# Fitting a helical minibinder to an EthD domain-containing protein

A lone tryptophan marked the binding site on the target, an EthD domain-containing protein from Pleosporales. Around it, helices bearing charged side chains ran alongside a largely hydrophobic loop and strand.

Target sequence: MTTTPAKPGVIVTVLYKRTPNLHFNLSYYLSHHFPLAKKLWEPHGMTDGYMVVPKPDSEFAYTVTMHWKDIQAWEEATGDQEEMAELTGDVKNFTNEMPVFVVGNVVS

Starting minibinder, 81 residues: NETREEALARVRRKISRLINNLIYFLRQYGPDYSKEEIEGLLEAGDDDDDDDDEVAFYIRFYRSLLDYYYRAARELERELQ

Modelled complex:
């Protein structure tokens, strides 16, 4: 007996470019930042998240794909001042580079 | 179904909330930035990233998130004219 996971309304993709100066502490991300993000954002409607290490020939060194119930869930989660302060304050602990954010409606 | 007018209003509210979140976050470093000051820093903070100042780091981080929304707002504004 299995259930089909609900299709997310929104996917947010976070992309870190492969640059010569990139420092990215994947171990810290997986053991601390990712669990923190799940703890804070799942109650708002983050339904899934994937930390991805693209192949070495990719322009991107790391990507994160987040599934959200809908746009309101994403905006509520990222609008909470204290939760956002906690998550953003942790960013310097795993990387020195800024990502690109893509926020998109799921249409299929 | 969200109309283009509704999307623009939502995007503008999100920009405002993110700026307020940045102001709130930066208070721990001392300054109590006005919205106008933060908007100026977001616009001016481009490629001078050899400074390890924590304030500059977080302004750059919020700019990367805000760039999506600024672009979205400009597109929607153009479409509605």
């Amino acid at each position: 007996m299995t259930t089909t996971p609900a299709k997310p309304g929104v996917i947010v993709t976070v992309l870190y470019k492969r640059t010569p100066n990139l420092h990215f502490n994947l171990s810290y991300y997986l053991s601390h930042h990712f669990p923190l993000a799940k703890k804070l954002w799942e109650p708002h409607g983050m339904t899934d998240g994937y930390m991805v290490v693209p192949k070495p020939d990719s322009e991107f060194a790391y990507t994160v794909t987040m599934h959200w119930k809908d746009i309101q869930a994403w905006e509520e989660a990222t609008g909470d001042q204290e939760e956002m302060a906690e998550l953003t304050g942790d960013v310097k602990n795993f990387t020195n580079e800024m990502p690109v954010f893509v926020v998109g409606n799921v249409v299929s | 179904n969200e109309t283009r007018e509704e999307a623009l209003a939502r995007v503008r509210r999100k920009i405002s909330r993110l700026i307020n979140n940045l102001i709130y976050f930066l208070r721990q470093y001392g300054p109590d930035y006005s919205k106008e000051e933060i908007e100026g820093l977001l616009e001016a903070g481009d490629d001078d990233d050899d400074d390890d100042d924590e304030v500059a780091f977080y302004i750059r981080f919020y700019r990367s998130l805000l760039d999506y929304y600024y672009r979205a707002a400009r597109e929607l504004e153009r479409e509605l004219q």

In the starting model, binder helix 1 lay along the target from I71 to G89. Binder helix 3 met target W74 and the stretch from T88 to V103.

Every structure here, and every gain, loss or tie, was computed rather than measured. Each step made one or more substitutions in the incumbent, the best binder so far.

## 1. L65V

L65V came out far behind the starting design in the prediction. On binder helix 3, the leucine had rested against target F101. The valine variant could not be placed reliably, so its contacts were unknown. Valine is shorter and less suited to helices, and either property may have disturbed this hydrophobic contact.

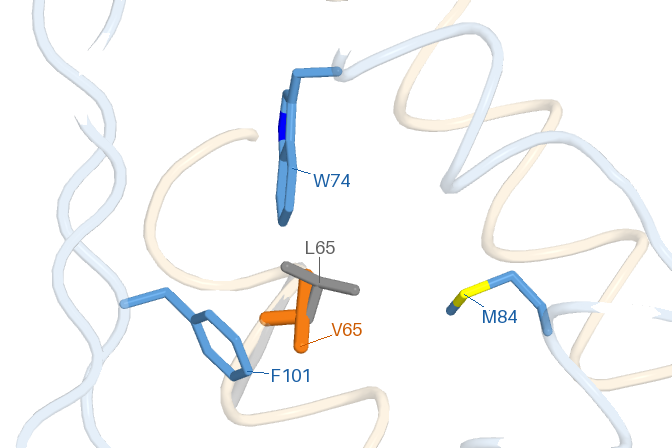
L65V is overlaid on the earlier pose, with the old side chain gray, the new one orange, and target W74, M84 and F101 blue. In every panel, a dashed line is a polar contact in that particular model; the description keeps to bonds found in a majority of the models.

## 2. F61Y

With F61Y, predicted affinity stayed about the same, and the incumbent was kept. Both rings reached from helix 3 to target T88, V91, M98, P99 and F101. This mostly nonpolar patch apparently had room for a hydroxyl but offered it no reward.

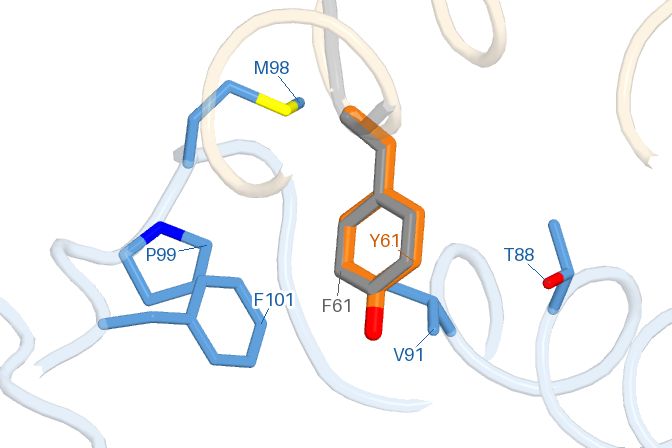
F61Y is shown among target T88, V91, M98, P99 and F101.

## 3. E54Q/R60L

E54Q/R60L was expected to reduce affinity sharply. Binder E54 had lain against target K92, which the glutamine only grazed, while position 60 kept its contact with target M98. Elsewhere, binder F25 traded target T88 and G89 for M84. Removing a negative charge beside a lysine was a plausible cost, but the two substitutions were not separated.

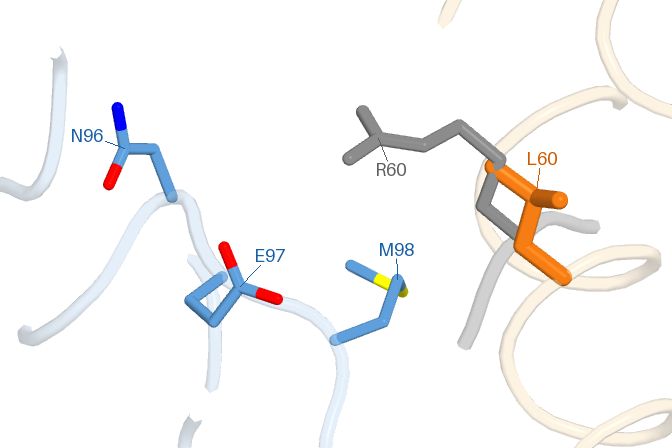
R60L appears beside target N96, E97 and M98.

## 4. Y62W

The prediction put Y62W level with the incumbent, and it was not adopted. The larger ring on helix 3 retained target T88 and also reached M84, so wider contact alone did not guarantee a gain.

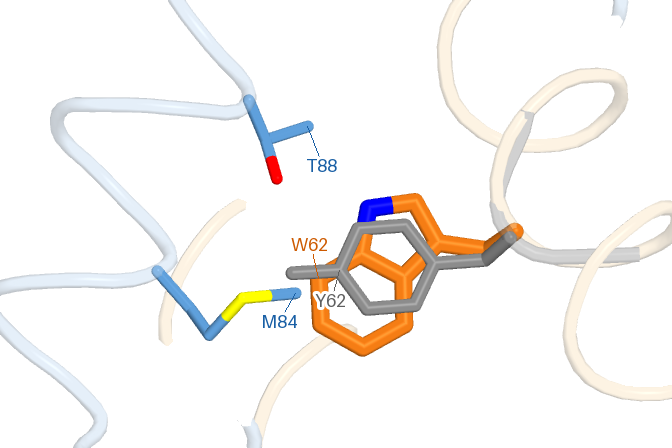
Y62W is drawn with target M84 and T88.

## 5. E54D

E54D came out ahead in the prediction and became the incumbent. Glutamate had simply leaned on target K92, whereas aspartate also formed a salt bridge with it. The charge was unchanged, so the shorter side chain probably placed its carboxylate better for the lysine.

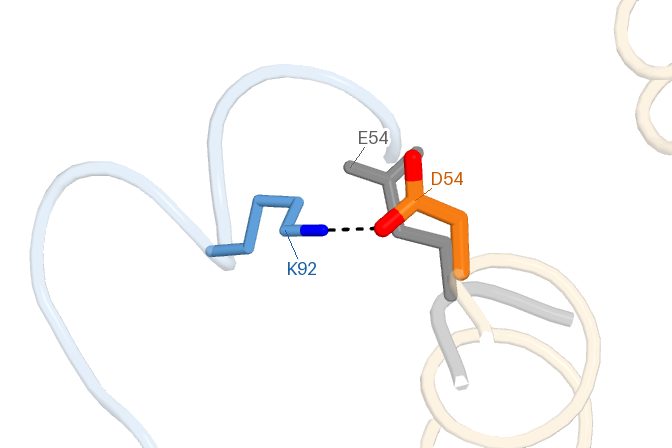
E54D is shown next to target K92.

## 6. N21A

N21A made no clear difference to predicted affinity and was set aside. On helix 1, the asparagine had hydrogen-bonded to target Q81 and the backbone of T78, while alanine scarcely reached Q81. Those bonds may have been worth little, as is common where water competes for the same groups.

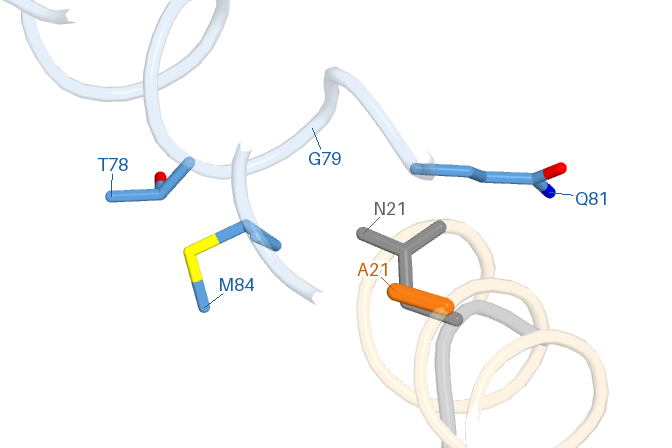
N21A appears with target T78, G79, Q81 and M84.

## 7. K14A/N21A

Together, K14A/N21A were expected to enhance affinity, and both joined E54D in the incumbent. Binder K14 had hydrogen-bonded to target T78 and the backbone of E75. The alanines gave up the hydrogen bonds at both positions but sat against target E75 and Q81. Binder L18 now met target T78, and binder Y24 reached target A85.

Smaller side chains may have let helix 1 settle more snugly. Since N21A alone had been neutral, the gain pointed to K14A, either by itself or in combination.

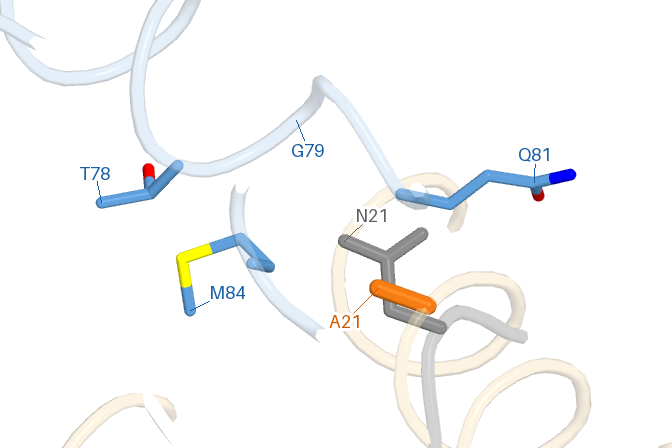
N21A, from the K14A/N21A pair, is shown near target T78, G79, Q81 and M84.

## 8. R10Y

R10Y fell behind the new incumbent in the prediction. Tyrosine preserved the contacts from helix 1 to target Q72 and E75, but could not replace arginine's salt bridge to E75. Binder R17 picked up a bridge to that glutamate, apparently without making up for the losses.

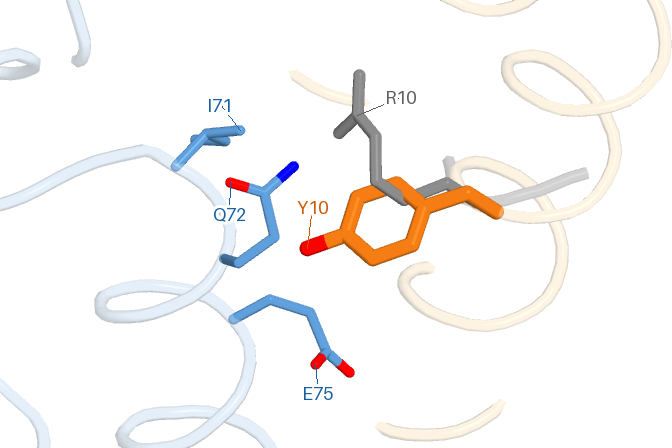
R10Y is drawn beside target I71, Q72 and E75.

## 9. R10H

R10H was also expected to reduce affinity. Histidine, shorter and mostly uncharged, lost the salt bridge and hardly reached target Q72 and E75. Both replacements suggested that this position needed a long, positive side chain.

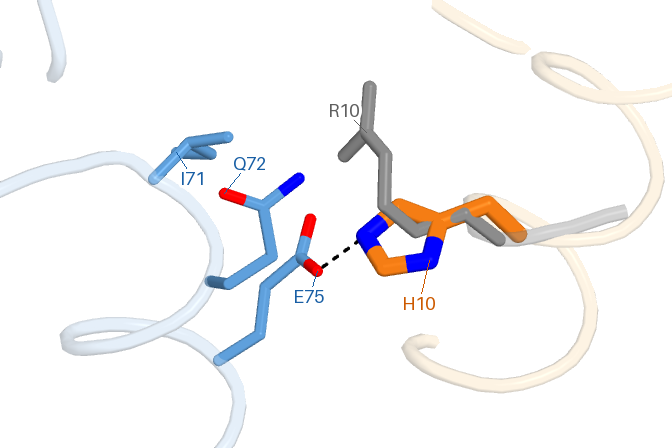
R10H is drawn beside target I71, Q72 and E75.

## 10. N20R

Predicted affinity was essentially unchanged by N20R, so the incumbent stood. Asparagine and arginine alike only brushed target Q81, suggesting that this helix 1 position was too peripheral to matter much.

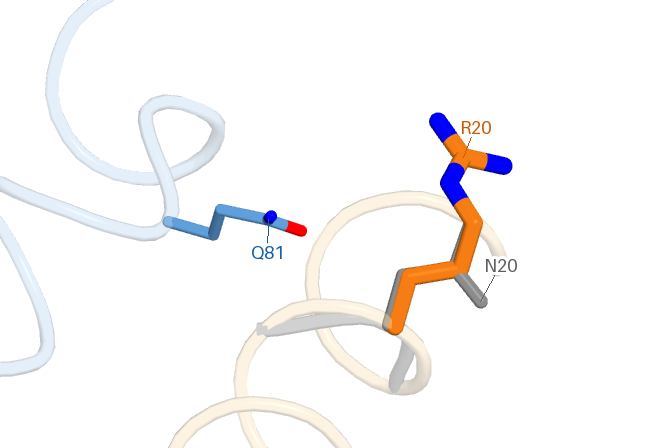
N20R appears near target Q81.

## 11. Y68L/Y69H

Y68L/Y69H roughly tied with the incumbent in the prediction and was not carried forward. On helix 3, leucine kept target V103 but lost I71, and histidine lay against target E75 as tyrosine had. This end of the interface seemed tolerant of smaller side chains.

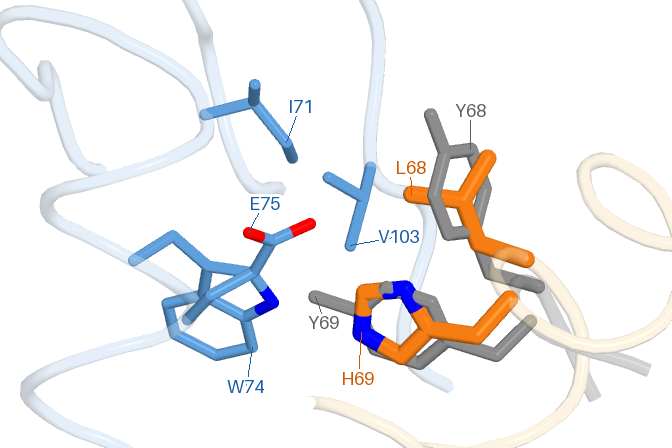
Y68L and Y69H are shown with target I71, W74, E75 and V103.

## 12. R10Q/Y24A

The prediction placed R10Q/Y24A far behind. Glutamine lost the salt bridge to target E75. Binder Y24 had covered target Q81, E82 and A85, whereas alanine made only glancing contact with Q81. Helix 1 thus lost support at widely separated points, though the share of each substitution remained unknown.

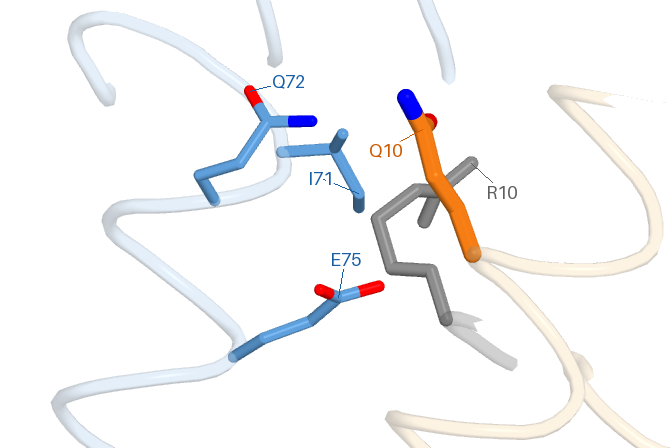
R10Q appears with target I71, Q72 and E75.

## 13. F57T

F57T left predicted affinity about where it was, and the incumbent remained. The phenylalanine on helix 3 had spanned target V91, K92, N96 and M98, of which threonine kept only M98. Binder Y69 gained a hydrogen bond to target T78, but the contacts did not clearly explain why losing the ring cost so little.

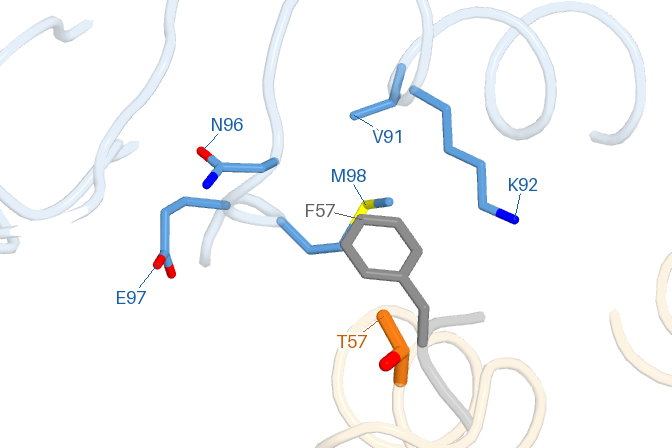
F57T is shown among target V91, K92, N96, E97 and M98.

## 14. Y24F

Y24F came out about even in the prediction and was not retained. Phenylalanine covered target Q81, E82 and A85 just as tyrosine had, which suggested that the hydroxyl was dispensable.

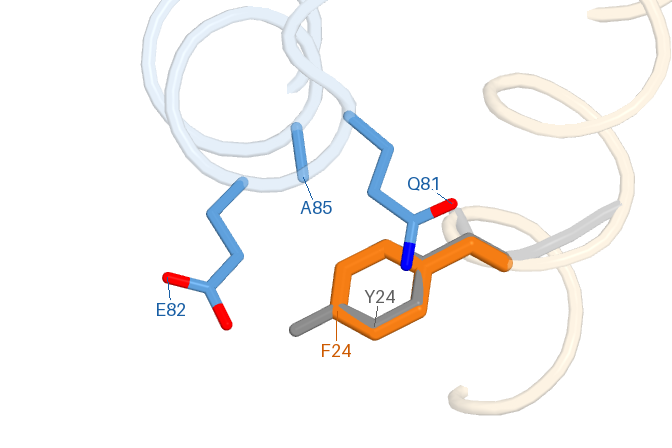
Y24F is drawn with target Q81, E82 and A85.

## 15. R60I/F61Y

R60I/F61Y was expected neither to enhance nor to reduce affinity appreciably, leaving the incumbent in place. Isoleucine still met target M98, while tyrosine kept target V91, P99 and F101 but lost T88 and M98. Arginine thus seemed unnecessary at binder position 60. That cast suspicion on E54Q in step 3, although leucine and isoleucine need not behave alike.

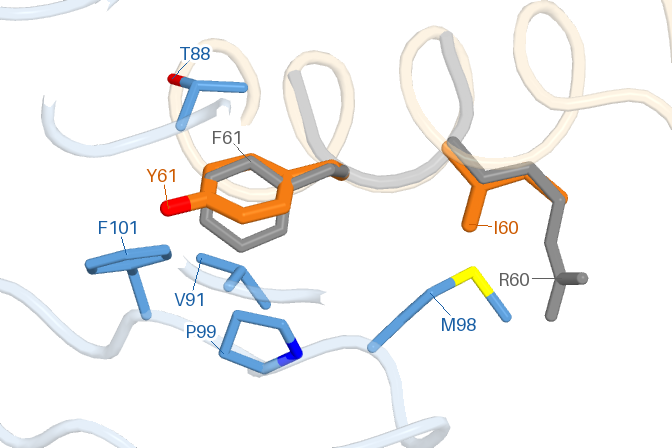
R60I and F61Y appear with target T88, V91, M98, P99 and F101.

## 16. Y58H

With Y58H the design moved ahead in the prediction, giving a new incumbent. The tyrosine on helix 3 had touched target T88 and K92 and hydrogen-bonded to the T88 backbone, yet histidine only skimmed that surface. Elsewhere, binder R10 gained contact with target I71, and binder Y69 hydrogen-bonded to target E75. The local contacts did not explain the gain, though a smaller ring may have let the binder seat differently.

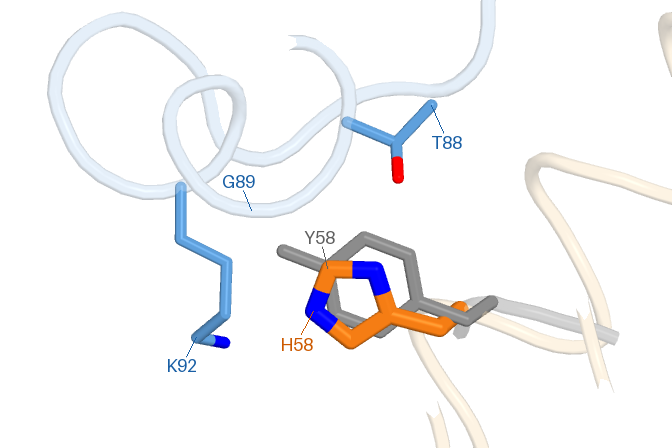
Y58H is shown beside target T88, G89 and K92.

## 17. Y24L

Y24L was expected to reduce affinity greatly. In this model, leucine held on to target Q81 but lost E82 and A85. Given that phenylalanine had been tolerated, a flat aromatic ring probably suited this helical surface better than a branched side chain.

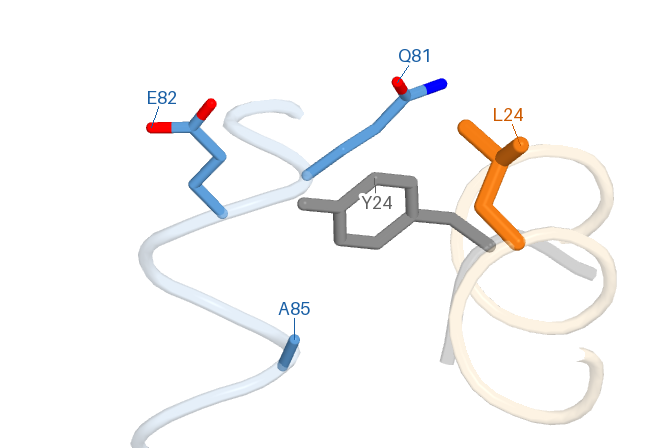
Y24L appears with target Q81, E82 and A85.

## 18. Y24L/F25L

Y24L/F25L came out behind the incumbent in the prediction, though by less than Y24L alone. This time binder L24 reached target Q81, E82 and A85, and binder L25 kept target A85 and G89. Binder R17 lost its hydrogen bond to the backbone of target G79. Shrinking the neighbouring residue may have helped L24 fit, but touching the same residues apparently did not replace the ring.

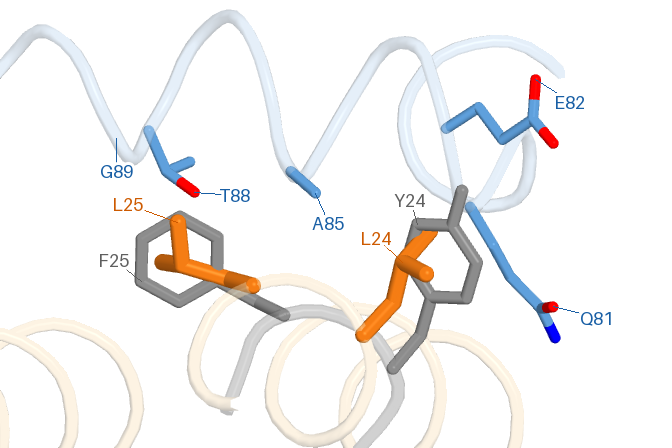
Y24L and F25L are shown with target Q81, E82, A85, T88 and G89.

## The final design and what the target wanted

The best design was the incumbent from step 16, K14A/N21A/E54D/Y58H, which came out far ahead of the start in the prediction.

Final sequence: NETREEALARVRRAISRLINALIYFLRQYGPDYSKEEIEGLLEAGDDDDDDDDDVAFHIRFYRSLLDYYYRAARELERELQ

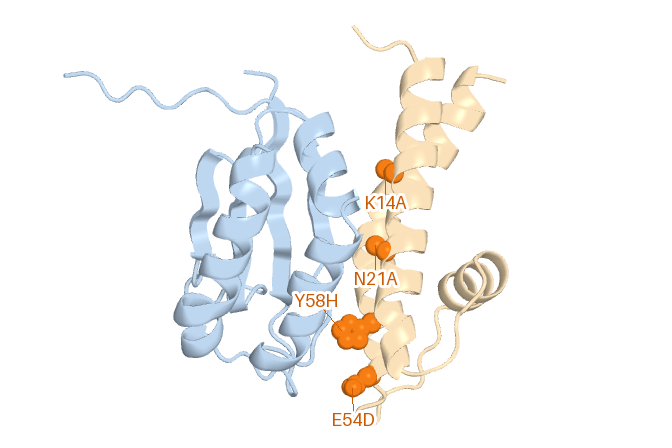
The whole final complex is shown with the target pale blue, the binder pale orange, and the side chains of K14A, N21A, E54D and Y58H as orange spheres.

The predictions favored a hydrophobic contact area flanked by salt bridges, with binder arginine 10 facing target E75 and binder aspartate 54 facing target K92. Between them, they favored leucine at binder position 65 against target W74 and F101, and an aromatic ring at binder position 24 over target Q81, E82 and A85. Either phenylalanine or tyrosine served at binder position 61, against target V91, P99 and F101.

Smaller side chains were preferred in places, namely alanines at binder positions 14 and 21 together and histidine at 58. Binder positions 20, 57, 62, 68 and 69 tolerated the replacements tried without benefit. The changes to avoid, by these predictions, were shortening binder L65 to valine, removing the ring at 24, giving up the positive charge at 10 and, less certainly, neutralizing 54.